# Reading an antibody interface with a bacterial WGR domain

Our starting design is an antibody Fv modelled against the strands and loops of a bacterial WGR domain-containing protein.

Starting design: VH: QVQLVQSGAEVKKPGASVKVSCKAFGYTFINHTIHWVRQAPGQGLEWVGWIYQRYGITRYAQKFQGRVTMTRDTSISTAYMELSRLRSDDTAVYYCARPGPYPSIGLNSWGQGTMVTVSS VL: DIQMTQSPSSVSASVGDRVTIACQASQYISNYLNWYQQRPGKAPQLLIYKASTLQSGVPSRFSGSGSGTDFTLTINSLQPEDFATYYCQQSYSYVVTFGGGTKLEIK

Target: MLKRRFEFVSGKSYKFWEIAVSGCQVTVTFGRIGTDGQSQAKTFHNDDEAARHAAKQVAAKTKKGYAEVDCSEVATA

Predicted starting complex, target first:
């Protein structure tokens, strides 16, 4: 399941917000950059509801000034 | 596959500075922090600080504030730790380490360590 | 800063024994507690993260428990390779702290 990461960097404020959708479950992780953060998970009735909820949260965070970063890794053997 | 390779041992006099390097392999450097942890001979682990590579932001343990500077060169995937105004009690092995990806934020990849000896 | 207190500072045990090591935080850290093993002359290795989750490749004889301020590492049926020093470390704060360590020695 691919994780998406968003970061907000303004003045001395350095925050992250991550979202992962796995089937009908949406998990968000957030906190100060450099910490483990705090995780919250919510399970939806079906995959479409989970996906719609995730898209809504991404839009809200983007509107607040969070920017998506590429958190992908080089494939390893 | 993640590998952290540190610069060689250093011998310094009190009052000098030392700069230790940590070259990273096998992952996307800018996506992660690097922590620096030291260990004096026969002693426990002591956290020095971390640097987040994407923005170069740092956090230092209070005891090192004002004496330590952590930097990086993203073009060569290398983190640095510089400690100034060295004292004999700065004699230690200095490790760089990387936390794992979420949910494992524990330091799961460590460099081999760099011995820094401060003697008059 | 959050202080981490380990006890005992050292323990002598025999192969096959069960050993328990304690770690106490000076304030609430939820389950953001990691355990490391360090063999003589080597860098530390992550054993357990999030208080109770084994790192990949760690044998099942290791287990962790606790939440809040009080945590334990348990080694069931000690093996020769387990004689090392063990450290706890909190990752609740952006300022990281380690416990003082527990040296596990062969009796």
């Amino acid at each position: 399941m691919l994780k998406r990461r968003f970061e907000f960097v303004s003045g001395k404020s350095y925050k992250f917000w991550e979202i992962a959708v796995s089937g009908c479950q949406v998990t968000v992780t957030f906190g100060r950059i450099g910490t483990d953060g705090q995780s919250q998970a919510k399970t939806f009735h079906n995959d479409d509801e989970a996906a719609r909820h995730a898209a809504k949260q991404v839009a809200a965070k983007t509107k607040k000034g969070y920017a998506e970063v590429d958190c992908s890794e080089v494939a390893t053997a | 596959q993640v590998q952290l390779v540190q610069s060689g041992a250093e011998v310094k006099k009190p009052g000098a500075s030392v700069k230790v390097s940590c070259k990273a392999f096998g992952y996307t450097f800018i996506n992660h922090t690097i922590h620096w942890v030291r260990q004096a001979p026969g002693q426990g682990l002591e956290w020095v600080g971390w640097i987040y590579q994407r923005y170069g932001i740092t956090r230092y343990a209070q005891k090192f504030q004002g004496r330590v500077t952590m930097t990086r060169d993203t073009s060569i995937s290398t983190a640095y730790m510089e400690l100034s105004r060295l004292r004999s009690d700065d004699t230690a092995v200095y490790y760089c380490a990387r936390p794992g990806p979420y949910p494992s934020i524990g330091l799961n990849s460590w460099g081999q360590g760099t011995m820094v000896t401060v003697s008059s | 800063d959050i202080q981490m207190t380990q006890s005992p500072s050292s323990v002598s045990a025999s192969v096959g024994d069960r050993v328990t090591i304690a770690c106490q935080a000076s304030q609430y850290i939820s389950n953001y507690l990691n355990w490391y093993q360090q063999r003589p002359g080597k860098a530390p290795q992550l054993l357990i993260y999030k208080a109770s989750t084994l790192q990949s490749g760690v044998p099942s004889r290791f287990s962790g428990s606790g939440s809040g301020t009080d945590f334990t590492l348990t080694i069931n049926s000690l093996q020769p390779e387990d004689f090392a020093t063990y450290y706890c470390q909190q990752s609740y704060s952006y300022v990281v702290t380690f416990g003082g360590g527990t040296k596990l020695e062969i009796k």

Numbering runs sequentially along each chain, and "heavy" and "light" mark the antibody's residues. CDR-H1 lies along the target loop around Glu73, while CDR-H2 surrounds target Glu7 and covers Ile33. CDR-H3 and the light chain meet at target Asp36. Every structure and outcome here is computed, and none has been confirmed by experiment. Each mutant is built on the incumbent, the best design so far, and compared with it.

## Heavy N31L

Heavy Asn31 rests against target Cys71 and hydrogen-bonds to Glu73 and the Ser72 backbone. Is binding impaired by leucine here?

Yes, it is predicted to be impaired, and the starting design stays. The mutant has no reliable pose, but leucine's side chain cannot form hydrogen bonds, which probably matters beside this polar loop.

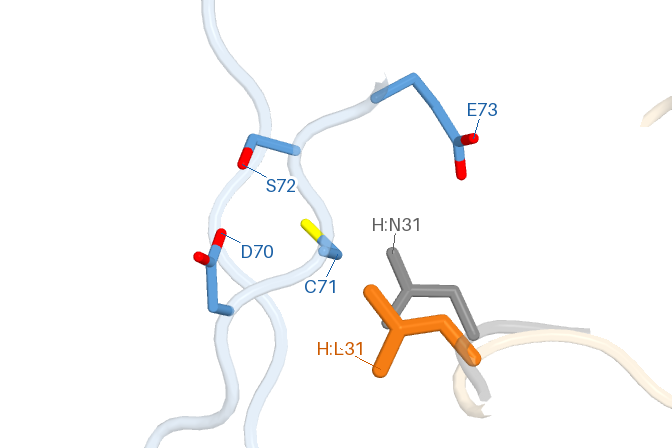
Heavy N31L laid onto the earlier pose, with the old side chain gray, the new one orange, and target Asp70, Cys71, Ser72 and Glu73 blue. Throughout, dashed lines are the polar contacts of just the one model drawn; only those that persist from model to model count as bonds in the text.

## Heavy Y52Q

Heavy Tyr52 hydrogen-bonds to target Glu7 and lies against both it and Ile33. Does glutamine make a weaker binder?

Yes, a far weaker one by prediction, so tyrosine stays. The mutant's placement is uncertain. Glutamine can still hydrogen-bond, so the ring's reach and broad face may be what is missed.

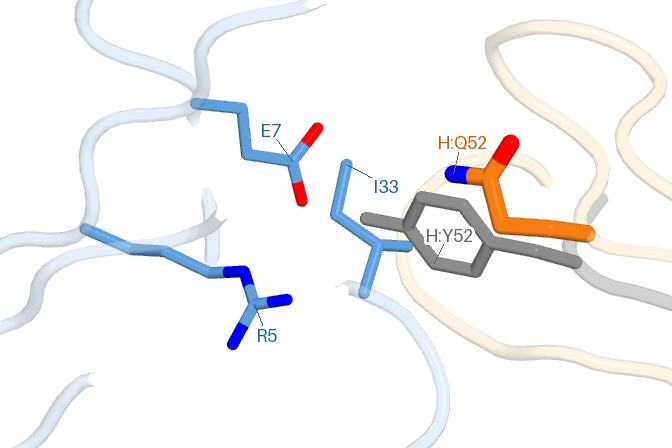
Heavy Y52Q with target Arg5, Glu7 and Ile33.

## Heavy H32Y

Heavy His32 hydrogen-bonds to target Glu73. Does tyrosine compromise recognition?

No, modelled recognition is about the same, and the incumbent stands. Tyrosine only grazes Glu73, and some contacts elsewhere lapse, while CDR-H3 gains others with target Thr35 and Asp36. These changes may cancel out.

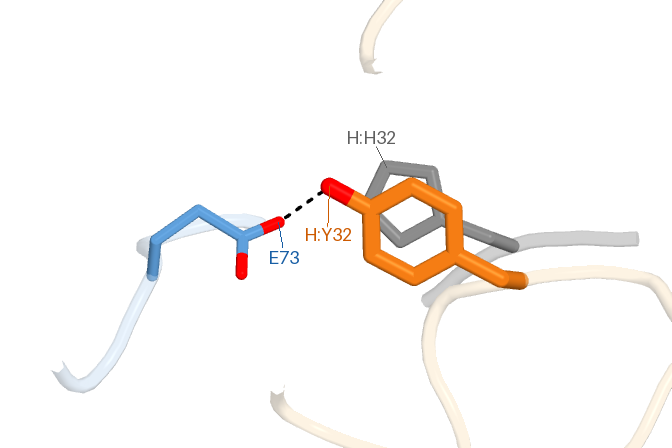
Heavy H32Y beside target Glu73.

## Heavy Y55N and heavy I105V

Heavy Tyr55 hydrogen-bonds to target Glu7 and leans on Val9, while heavy Ile105 touches target Asp36. What does shrinking both do to the interaction?

It greatly loosens the predicted interaction, and neither mutation is kept. Lost packing is plausible, but there is no dependable pose, and we cannot divide the blame.

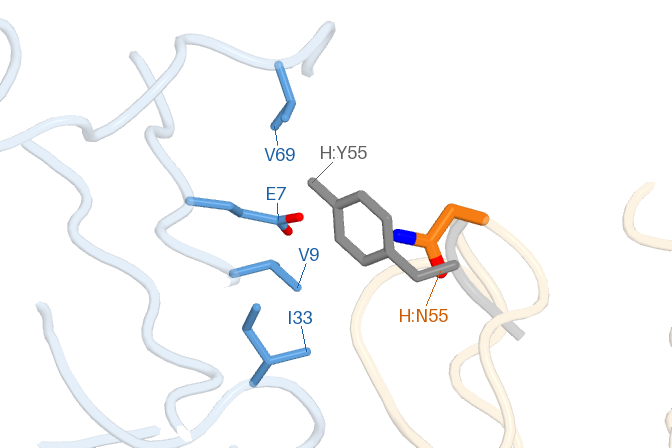
Heavy Y55N with target Glu7, Val9, Ile33 and Val69.

## Heavy R54E

Heavy Arg54 forms a salt bridge with target Glu7 and contacts Val69. Is glutamate expected to increase affinity?

No, a large decrease is expected, so arginine remains. No trustworthy pose emerges, but reversing the charge probably turns attraction to Glu7 into repulsion.

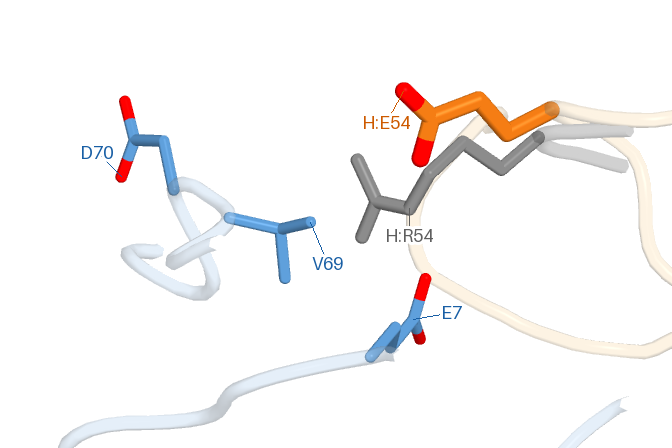
Heavy R54E laid onto the earlier pose, with target Glu7, Val69 and Asp70.

## Light Y32S

Light Tyr32 sits against target Asp36 and hydrogen-bonds to the Gly37 backbone. How does binding shift, if at all, with serine?

Predicted binding shifts upward, and this mutant becomes the incumbent. Serine keeps touching Asp36 and now hydrogen-bonds to it, while light Ser91 gains a backbone-to-backbone bond with the same residue. A small hydroxyl side chain seems to let the target loop settle closer.

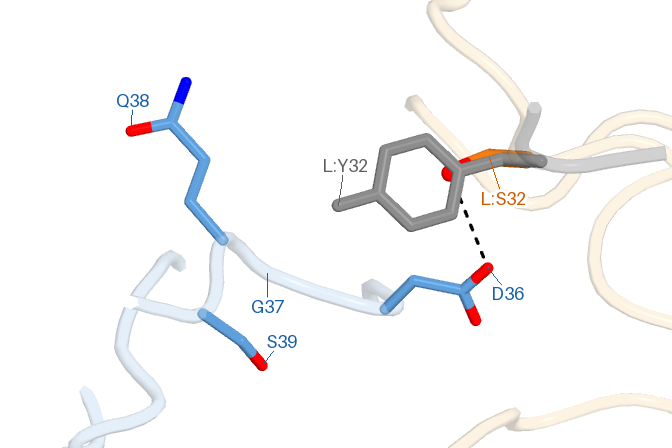
Light Y32S with target Asp36, Gly37, Gln38 and Ser39.

## Heavy Y55L

Recall that heavy Tyr55 bonds to target Glu7 and packs against it and Val9. Does leucine impair binding?

No, computed binding is preserved, and the incumbent is unchanged. Leucine merely brushes target Glu7, Val9 and Ile33, and the light chain loses some hold on Asp36. Neighbours may compensate: heavy Ile57 meets target Ile33, and heavy Arg54 bonds to the target's Asp70 backbone, though it also nears the like-charged Arg5.

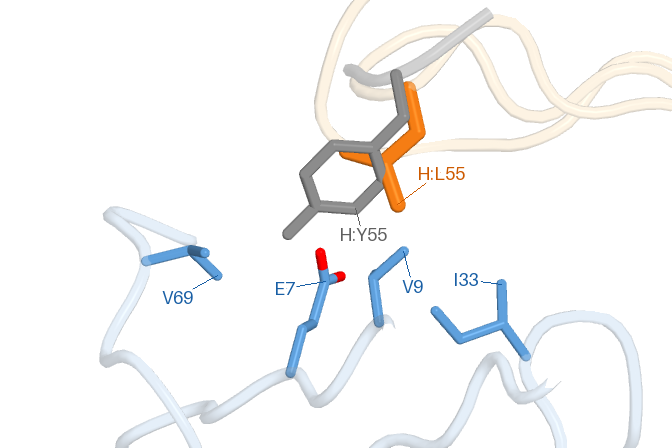
Heavy Y55L with target Glu7, Val9, Ile33 and Val69.

## Heavy I105T

In the incumbent, heavy Ile105 hardly reaches target Asp36. Would you say threonine makes the binder weaker?

It is predicted to be about equivalent, and is not adopted. Threonine nestles against Asp36 and hydrogen-bonds to it, but light Ser32 loses its packing there and light Ser91 its backbone bond. Apparently one grip replaces another.

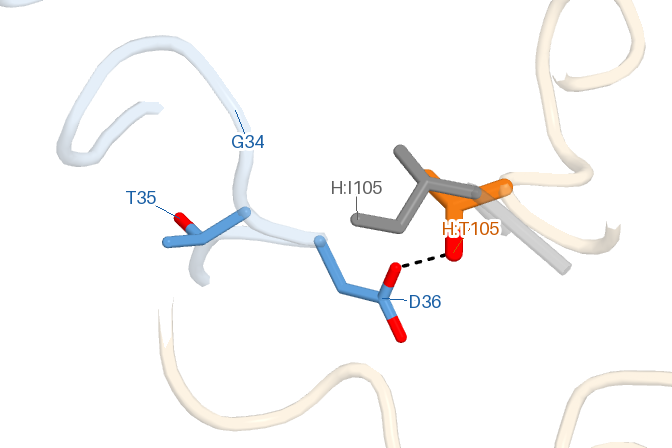
Heavy I105T with target Gly34, Thr35 and Asp36.

## Heavy W50T and light K50Y

Heavy Trp50 covers target Ile33 and Gly34, whereas light Lys50 only skims target Asp36 and Gly37. Do threonine and tyrosine in their places compromise recognition?

Yes, predicted recognition is severely compromised, and both are dropped. The mutant cannot be placed with confidence. Tryptophan has more contact to lose, but this pair alone cannot show which mutation matters.

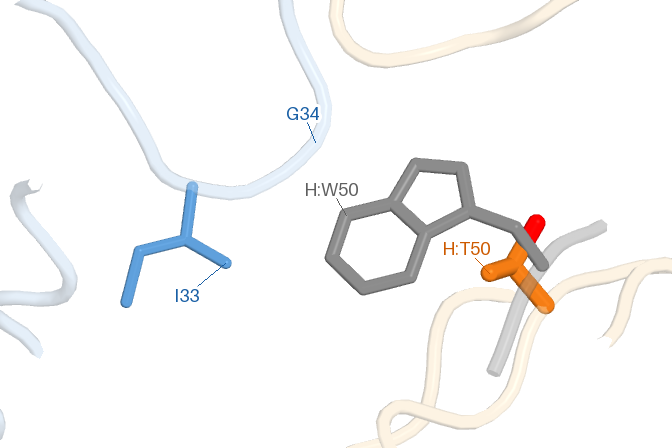
Heavy W50T with target Ile33 and Gly34.

## Heavy Y102S

Heavy Tyr102, in CDR-H3, lies on target Thr29 and hydrogen-bonds to it and Ser39. What does serine do to the interaction?

It tightens the modelled interaction, so heavy Y102S joins light Y32S in the incumbent. Serine takes different partners, hydrogen-bonding to target Glu18 and, through its own backbone, to target Lys3. Removing the ring may free the loop to approach those strands.

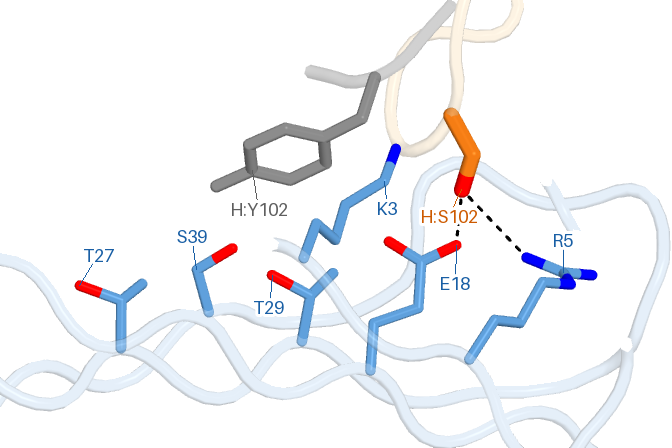
Heavy Y102S with target Lys3, Glu18, Thr29 and Ser39.

## Heavy W50T

Heavy Trp50 still lies over target Ile33 and Gly34. Should we expect higher affinity from threonine by itself?

No, we expect a steep fall, and tryptophan stays. Threonine makes no lasting target contact, and hydrogen bonds to target Arg32, Asp36 and Glu73 disappear elsewhere. The broad indole probably seats the target for the other loops. This mutation could therefore account for the earlier pair's result, though light K50Y remains untested alone.

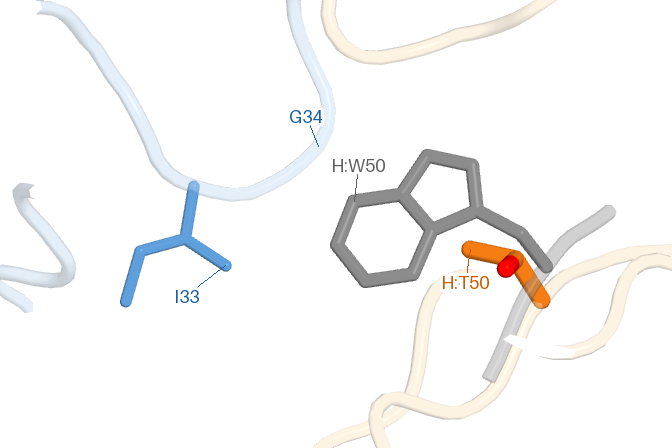
Heavy W50T beside target Ile33 and Gly34.

## Heavy H32N

Return to heavy His32 and its hydrogen bond with target Glu73. Which way, if any, does asparagine shift binding?

Predicted binding shifts sharply downward, and the incumbent holds. Asparagine finds no stable partner on the target, and heavy Thr28 loses its backbone bond to Glu73. Since tyrosine is tolerated even without histidine's bond, a ring's bulk may be what supports this loop.

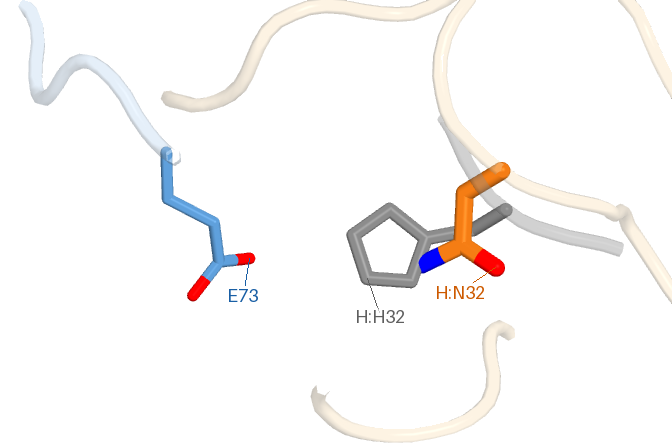
Heavy H32N beside target Glu73.

## Heavy I105P

Heavy Ile105 now runs along target Gly34, Thr35 and Asp36, with its backbone hydrogen-bonded to Asp36. Is binding impaired by proline?

No, it is preserved in the prediction, though isoleucine is retained. Proline, which lacks a backbone NH, keeps only the packing against Asp36. The contacts do not explain why the loss costs so little.

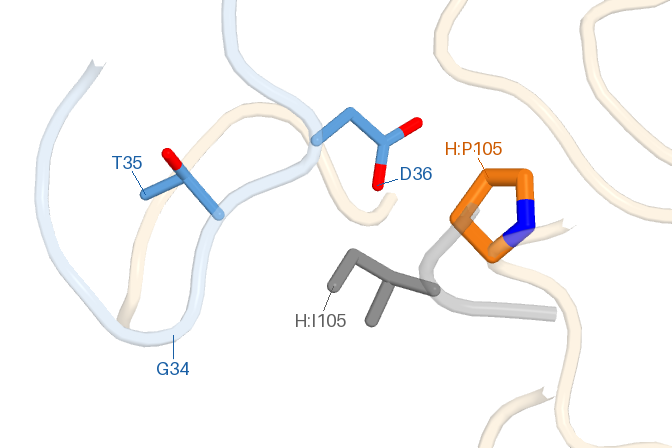
Heavy I105P with target Gly34, Thr35 and Asp36.

## Heavy Y27H

Heavy Tyr27, in CDR-H1, makes only glancing contact with target Glu73. Does histidine give a weaker binder?

Yes, it is predicted to be weaker, and is set aside. Histidine presses against Glu73 and bonds to it, and CDR-H2 gains contacts. However, heavy Thr28 and Asn31 lose bonds to target Glu73 and Ser72, respectively. Tyrosine may help shape the loop for its neighbours.

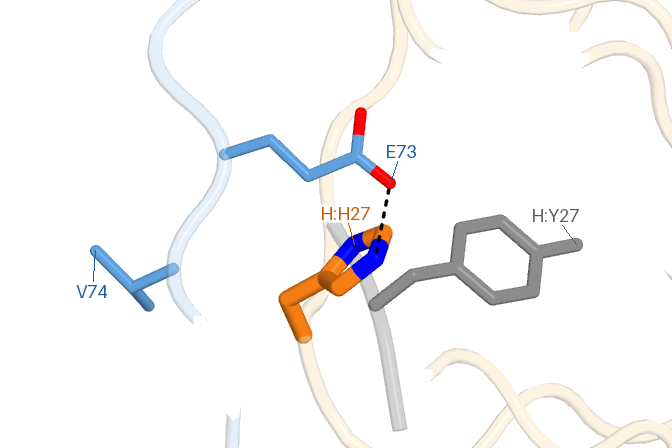
Heavy Y27H with target Glu73 and Val74.

## Heavy H32Y and light Y94E

Heavy His32 bonds to target Glu73, while light Tyr94, in CDR-L3, touches and hydrogen-bonds to target Arg32. Does changing both compromise recognition?

No, predicted recognition improves, and both enter the incumbent. Heavy Tyr32 now packs against target Glu73 and bonds to it. Light Glu94 forms a salt bridge with target Arg32 and contacts Thr35. That charge pairing is a tempting explanation, but heavy H32Y was neutral only on an earlier background, so neither mutation earns sole credit.

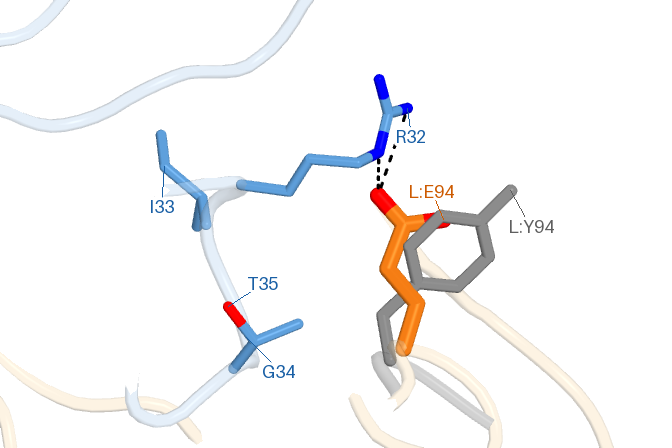
Light Y94E with target Arg32, Ile33, Gly34 and Thr35.

## The resulting design and what the target favors

The best design carries heavy H32Y and Y102S with light Y32S and Y94E. It ranks far above the start, and its interface is predicted with moderate confidence.

Its sequence: VH: QVQLVQSGAEVKKPGASVKVSCKAFGYTFINYTIHWVRQAPGQGLEWVGWIYQRYGITRYAQKFQGRVTMTRDTSISTAYMELSRLRSDDTAVYYCARPGPSPSIGLNSWGQGTMVTVSS VL: DIQMTQSPSSVSASVGDRVTIACQASQYISNSLNWYQQRPGKAPQLLIYKASTLQSGVPSRFSGSGSGTDFTLTINSLQPEDFATYYCQQSYSEVVTFGGGTKLEIK

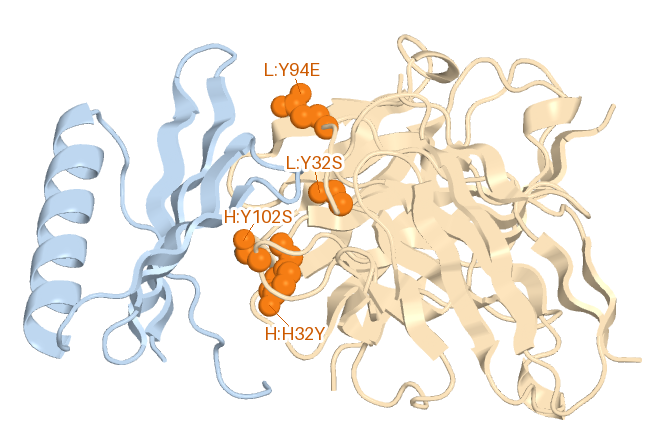
The whole complex, with the target pale blue, the binder pale orange and side chains that differ from the start as orange spheres.

The predictions favor large side chains in CDR-H2: heavy Trp50 over target Ile33 and Gly34, with heavy Tyr52 and positively charged Arg54 at target Glu7. Along the target's Glu73 loop, they favor heavy Tyr27, polar Asn31 and a ring at heavy position 32. They prefer small hydroxyl side chains at light 32, facing target Asp36, and at heavy 102, facing target Glu18. An acid at light 94 appears to suit target Arg32, at least alongside heavy Tyr32.

Heavy 105 tolerates threonine or proline, and heavy 55 tolerates leucine, although heavy Y55N with I105V fares badly. Above all, the predictions disfavor stripping the rings from heavy 32, 50 or 52, or placing an acid at heavy 54, opposite target Glu7.